Client: A tryptophan sits among the lysines and arginines on one face of my target, an RNA 2',3'-cyclic phosphodiesterase from the Asgard group. What would suit that surface?

The target is: MTSIVFGEQKLMDNKLRSFISVNISNETLLERIMDIQNALDYTAAKIKKIKPENIHFTLRFLGNTSESKLALIKKELEKASFNPFRIIIEGVGVFPKVNKPRIIWVGVTHNAPQFVELKEQIDNGLKNLGYDKDRKFIPHATIARVRYIKKKELLKQNITHLSERMIGEMEIYQFSMMISTLTPDGPIYKKLWSISSS

My starting minibinder, 77 residues long, is: MKKLSESEKKILELLEEEADEIMDEMADRYLSEKGSPSESIEYSRKNRKEKADIEKIAPFLERVLEFLEKFLYGDEQ

Here is the predicted structure of the unmutated complex.
């Protein structure tokens, strides 16, 4: 198995770990997100920061998807049309809960309904290809992961202090299909294609 | 804690990254279920079951991540 697999990975039905995202490339916004990352209390918990190049809003997780299916998805989503809109990135939240956070994220406070409408258009297109559309969407971008909590109340106070932090305005004019490759040093994301607004 | 080989450490780090991606997907599903005001009865039942499944899996994945952290970073870490 091992020797045959090495030579034939690209031959048939190759699947790529994929997701649809809106990426954050504005340096000022990324600097403000990094300021929030640096304001986390590393004495209260072991925290792994998300690399700036990896911070994004996920619109859809697809998982392992064949290259032929990714091409069909591109054709289907190119039929959709959306106007560009602006969002305000603001607020810091957690998952699953403030007393035991594992993921720390930044949210959207303005034009979130327009972002939800874009997500709905994407889900409508994907439904034509057999994907389920039973999820609602709350825009968020993961900025850090909590590995181990040392001082629960200090971490809670720290996150609560950051909870209303303003990051800035961002224009949504494009979304991308991304391919994830897992490495011991973290995931590497490669853009496969993008679809722009009208 | 016993010293891990370089290959053992890389394998555990890959498992940690896989668990992270699953946790991200679970977070997305959990947060998105909050605002379903005008749903059919069928959507309501499906959403309740999906949420219950997520609430069962998230604590298990948390324990897996905590276990991996001990192998990667030791007792004092």
């Amino acid at each position: 198995m091992t020797s045959i697999v090495f030579g034939e990975q690209k031959l048939m039905d190759n699947k790529l770990r994929s997701f649809i995202s809106v990426n954050i490339s504005n340096e000022t916004l990324l600097e403000r997100i990094m300021d929030i990352q640096n304001a986390l209390d590393y004495t209260a918990a072991k925290i792994k920061k998300i690399k700036p190049e990896n911070i994004h809003f996920t619109l859809r997780f697809l998982g392992n998807t064949s290259e032929s299916k990714l091409a069909l998805i591109k054709k289907e989503l190119e039929k959709a049309s959306f106007n560009p809109f602006r969002i305000i990135i603001e607020g810091v939240g957690v998952f699953p809960k403030v007393n035991k956070p594992r993921i720390i994220w930044v949210g959207v406070t303005h034009n979130a309904p327009q972002f939800v409408e874009l997500k709905e258009q994407i889900d409508n297109g994907l439904k034509n290809l057999g994907y389920d559309k039973d999820r609602k969407f709350i825009p968020h971008a993961t900025i850090a992961r909590v590995r181990y909590i040392k001082k629960k109340e200090l971490l809670k106070q720290n996150i609560t202090h950051l909870s209303e932090r303003m990051i800035g305005e961002m224009e949504i004019y494009q979304f991308s299909m991304m391919i994830s490759t897992l490495t011991p040093d973290g995931p590497i994301y490669k853009k496969l294609w993008s679809i722009s607004s009208s | 804690m016993k010293k891990l080989s370089e290959s053992e450490k890389k394998i555990l780090e890959l498992l940690e990254e896989e668990a992270d991606e699953i946790m991200d997907e679970m977070a997305d599903r959990y947060l998105s279920e909050k605002g379903s005001p005008s749903e059919s009865i069928e959507y309501s039942r499906k959403n309740r079951k999906e949420k219950a499944d997520i609430e069962k899996i998230a604590p298990f994945l948390e324990r897996v991540l905590e276990f991996l952290e001990k192998f990667l970073y030791g007792d004092e870490q």

Consultant: Every structure and effect I describe is predicted, and none rests on measurement. Each variant is compared with the parent, meaning the best design so far.

Client: Does E25G/K46R lose or gain affinity relative to the start?

Consultant: Neither, by prediction. The binder's Glu25 in helix 1 loses its side chain, while its Lys46, in a loop, becomes another positive residue. Neither design has a reliable placement on the target, so there are no contacts to interpret.

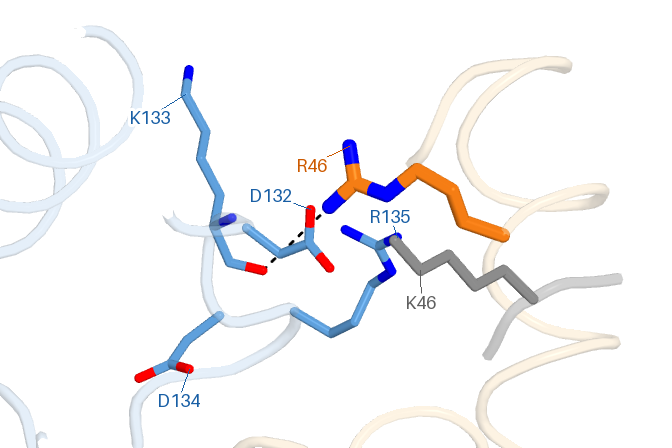
K46R near target Asp132, Lys133, Asp134 and Arg135, with the old side chain gray, the new one orange and target residues blue. Each close-up shows one of several predicted models, with close polar atoms joined by dashes; the text goes by what most predictions agree on, which may be fewer bonds.

Client: If L31F/E62N were made, would binding suffer?

Consultant: No, predicted binding would hold steady. This variant does settle into a pose: its Phe31 in helix 1 lies against target Phe95, Trp105, Ile138 and His140, and its Asn62 in helix 2 hydrogen-bonds to target Arg102. These plausible contacts bring no clear advantage, so the parent stays.

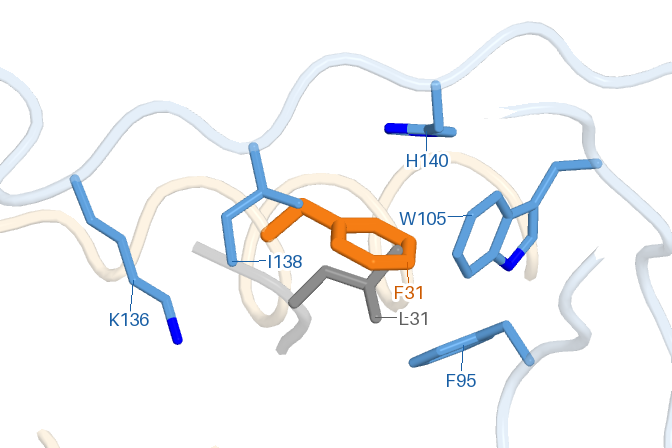
L31F with target Phe95, Trp105, Ile138 and His140.

Client: Verdict on M23F/D24Y?

Consultant: Detrimental, in the model. Two neighbors in helix 1 become bulky aromatics, and a negative charge disappears. Without a dependable pose, I cannot say which mutation hurts.

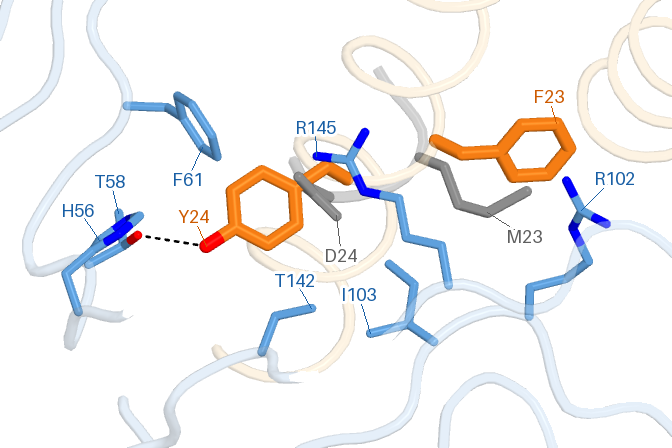
M23F/D24Y with target Phe61, Arg102, Ile103 and Arg145.

Client: Which way does L31E/E66K shift affinity?

Consultant: Downward; predicted affinity drops. Helix 1 trades a hydrophobic residue for an acid, and helix 2 has a charge reversed. Either could matter, but the placement remains too uncertain to tell.

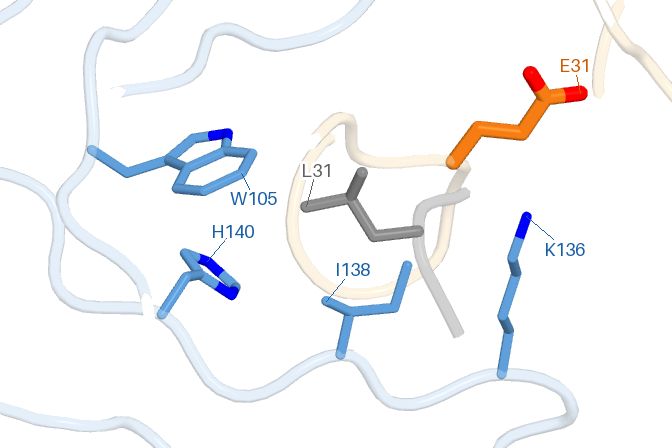
L31E with target Trp105, Lys136, Ile138 and His140.

Client: Does A27M lose or gain affinity?

Consultant: It gains predicted affinity and becomes the parent. The binder now has a well-defined pose, with Met27 in helix 1 reaching target Phe95, Ile103, Trp105 and His140. A long, flexible, nonpolar side chain probably fills this largely aromatic patch where alanine falls short.

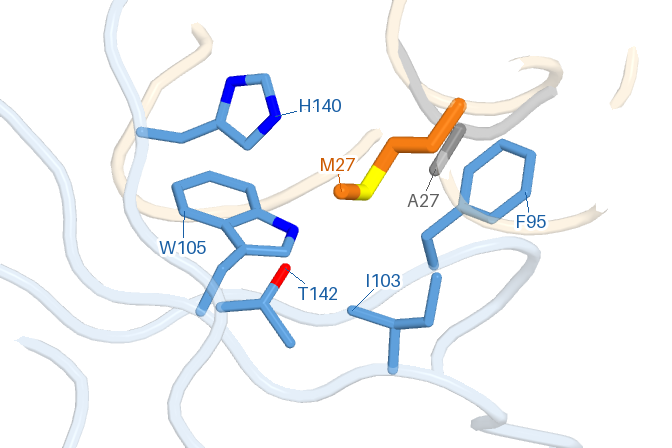
A27M with target Phe95, Ile103, Trp105 and His140.

Client: Would binding suffer with S32G?

Consultant: No, it is expected to hold steady, and the parent stays. The binder's Ser32 in helix 1 touches target Asp134 and Lys136, sharing a backbone hydrogen bond with the latter. Glycine only grazes target Lys136 and Ile138, and the pose shifts, so the serine's contacts appear dispensable.

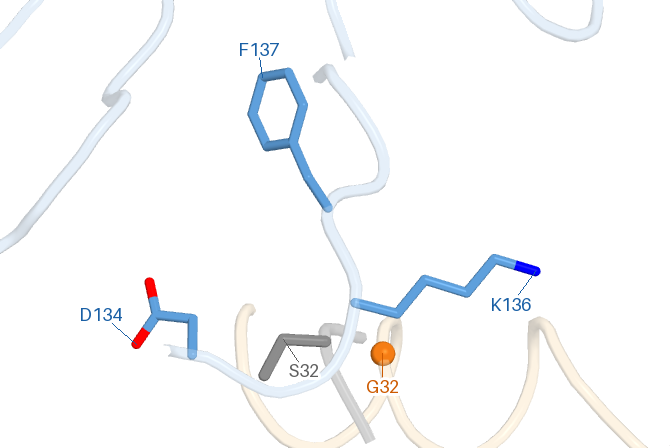
S32G with target Asp134, Lys136 and Phe137.

Client: Verdict on K10E/S32P?

Consultant: Detrimental, by prediction. In the parent's helix 1, Lys10 rests on target Pro184 and Ser32 makes its backbone bond; the variant has no reliable pose. Since glycine is tolerated at 32, proline's rigid backbone is a reasonable suspect, but the charge reversal could also contribute.

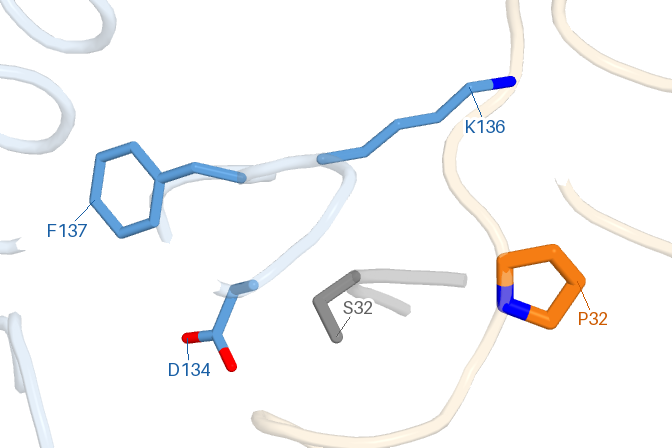
S32P laid onto the parent's pose, beside target Asp134, Lys136 and Phe137.

Client: Predict the direction in which E17M/E25L/E69F shifts affinity.

Consultant: Neither direction; computed affinity is about unchanged, and the parent stays. In helix 1, Met17 keeps contact with target Leu182 but gives up the glutamate's salt bridges to Lys48 and Arg147, while position 25 still meets target Phe61. In helix 2, position 69 moves from target Tyr148 to Arg147. Contacts with target Thr183 and Pro184 go, but binder Glu16 picks up target Lys48, which may partly compensate.

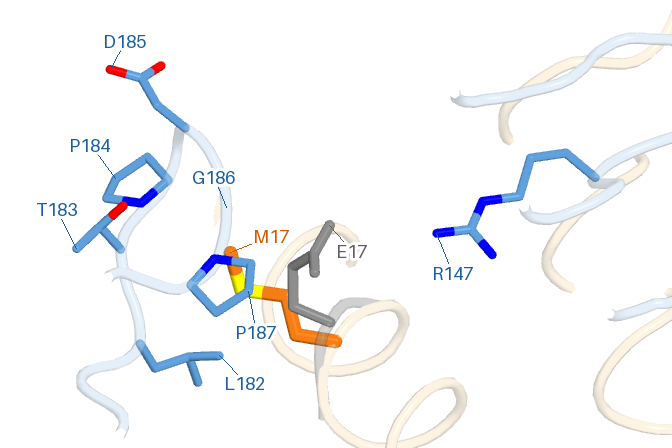
E17M with target Arg147 and the stretch from Leu182 to Pro187.

Client: Does L65M/Q77M lose or gain affinity?

Consultant: It gains in the model, and both mutations carry forward. Binder position 65 in helix 2 still leans on target Arg102, and position 77, in the terminal loop, on target Tyr148. Methionine may fit the arginine's stem or the tyrosine's ring better, though the unchanged partners leave the gain unexplained.

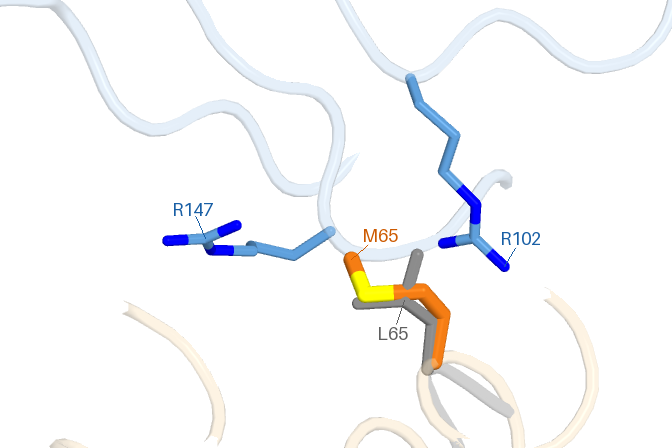
L65M with target Arg102 and Arg147.

Client: If M23S were made, would binding suffer?

Consultant: Yes, predicted binding would suffer badly. The binder's Met23, one turn from Met27 in helix 1, nestles against target Phe95, Arg102 and Ile103. With serine, the pose becomes unreliable, probably because a small polar side chain cannot cover that hydrophobic surface.

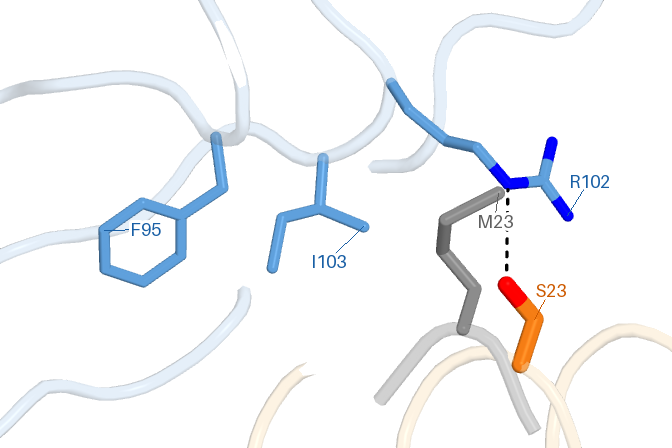
M23S with target Phe95, Arg102 and Ile103.

Client: Verdict on E76D?

Consultant: Severely detrimental, by prediction. The binder's Glu76, at the end of helix 2, forms a salt bridge with target Lys46 and a hydrogen bond with target Tyr148. Aspartate keeps the charge, yet the variant has no dependable placement. Being one carbon shorter, it may fail to reach those partners.

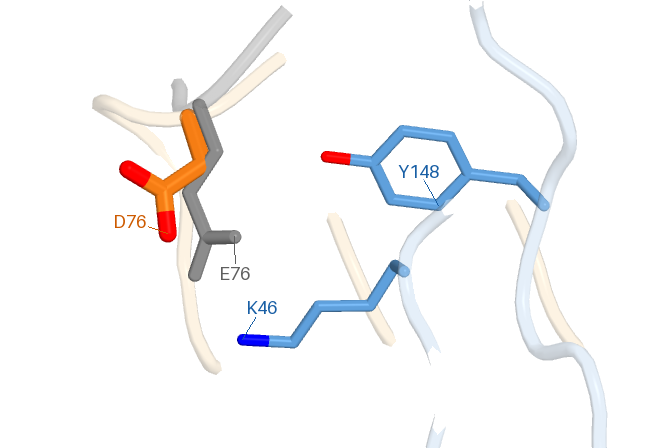
E76D with target Lys46 and Tyr148.

Client: Which way does R29A/A58I shift affinity?

Consultant: Upward; modelled affinity rises, and this is the new parent. Position 29 in helix 1 has no lasting target contact before or after. In helix 2, Ile58 reaches target Phe95 and Pro96, which alanine does not, plausibly extending the hydrophobic interface. Binder Glu62 also switches its salt bridge from target Lys100 to Lys97, among other rearrangements, so neither mutation can take sole credit.

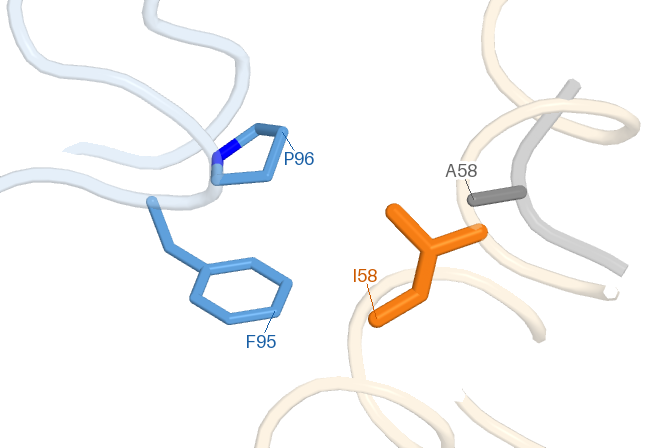
A58I with target Phe95 and Pro96.

Client: Does L14V/E17L lose or gain affinity?

Consultant: Neither, as computed, so the parent stays. In helix 1, Val14 keeps target Pro184 but loses Thr183. Leu17 keeps target Leu182 and Gly186 but cannot form salt bridges with Lys48 and Arg147. Again a nonpolar residue is tolerated at 17, suggesting that packing there can stand in for charge pairing.

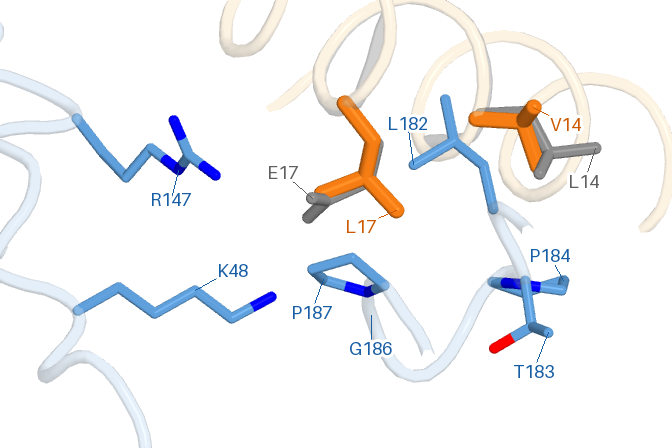
L14V/E17L with target Lys48, Arg147, Leu182, Thr183 and Pro184.

Client: Would binding suffer with E50D/E66D/E69A?

Consultant: No, predicted binding would actually improve, and all three helix 2 mutations carry forward. Binder Glu50 sits near target Asp132, a likely repulsion that the shorter aspartate avoids. Binder Asp66 pairs with both target Lys100 and Arg102, where glutamate pairs only with Lys100. Ala69 gives up target Arg102 and Tyr148 and merely brushes Arg147. Less repulsion and rearranged salt bridges could each help, but their effects cannot be separated.

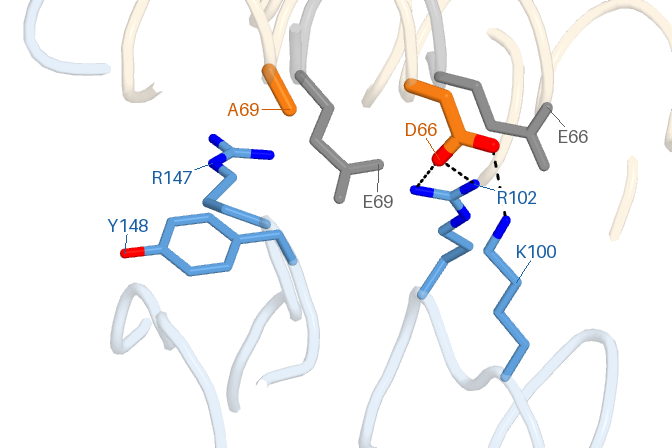
E66D/E69A with target Lys100, Arg102, Arg147 and Tyr148.

Client: Verdict on L31M/G35A?

Consultant: Neutral, in the model, so the parent stays. Met31 in helix 1 adds target Trp105 to leucine's partners, Ile138 and His140. Ala35, in the binder's loop, skims target Arg135 and Lys136, while binder Glu33 loses its salt bridge to that arginine. The changes may cancel.

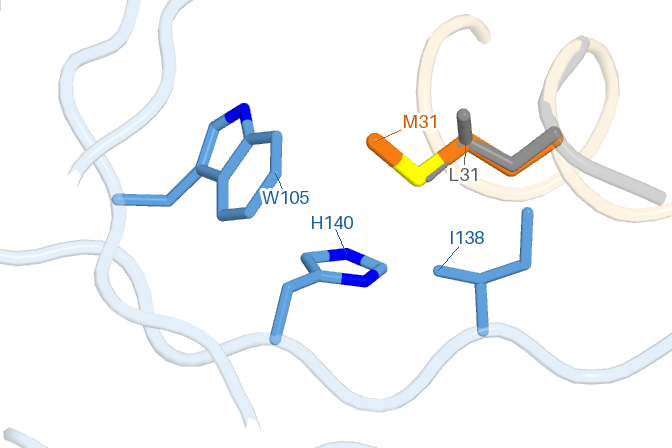
L31M with target Trp105, Ile138 and His140.

Client: Which design comes out best overall?

Consultant: The one carrying A27M/R29A/E50D/A58I/L65M/E66D/E69A/Q77M. It is predicted to be far better than the start, with a confidently modelled interface.

Its sequence is: MKKLSESEKKILELLEEEADEIMDEMMDAYLSEKGSPSESIEYSRKNRKDKADIEKIIPFLERVMDFLAKFLYGDEM

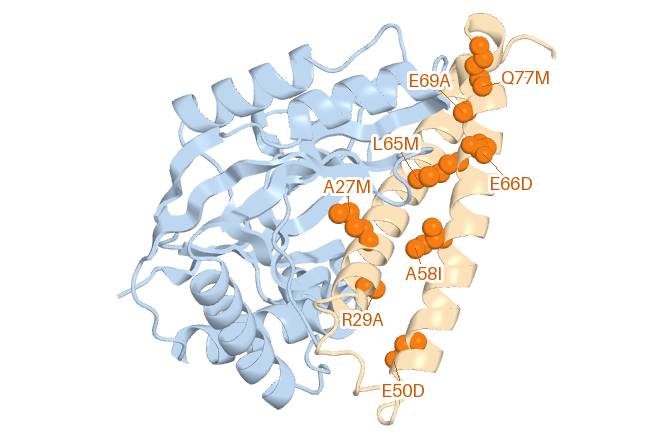
The final complex, with the target pale blue, the binder pale orange and side chains that differ from the start as orange spheres.

Client: What does this target want from a binder?

Consultant: The predictions favor a hydrophobic center bordered by acids. Long nonpolar side chains at binder positions 23 and 27 cover the target patch around Phe95, Ile103 and Trp105, and single mutations support methionine at both. The binder's Ile58, Met65 and Met77 also pack at the interface, though their evidence comes from combined mutations.

Around that center, the models favor binder Glu76 against target Lys46 and Tyr148 and, less certainly, binder Asp66 against target Lys100 and Arg102. Acids along helix 1 pair with target Arg17, Arg145 and Arg147, although binder Glu17 appears replaceable.

The predictions argue against a small polar residue at 23 or a shorter acid at 76. More tentatively, they disfavor proline at 32, paired aromatics at 23 and 24, an acid at 31 together with lysine at 66, and an acid close to target Asp132. Extra contacts alone, as at binder position 31, bring no clear predicted gain.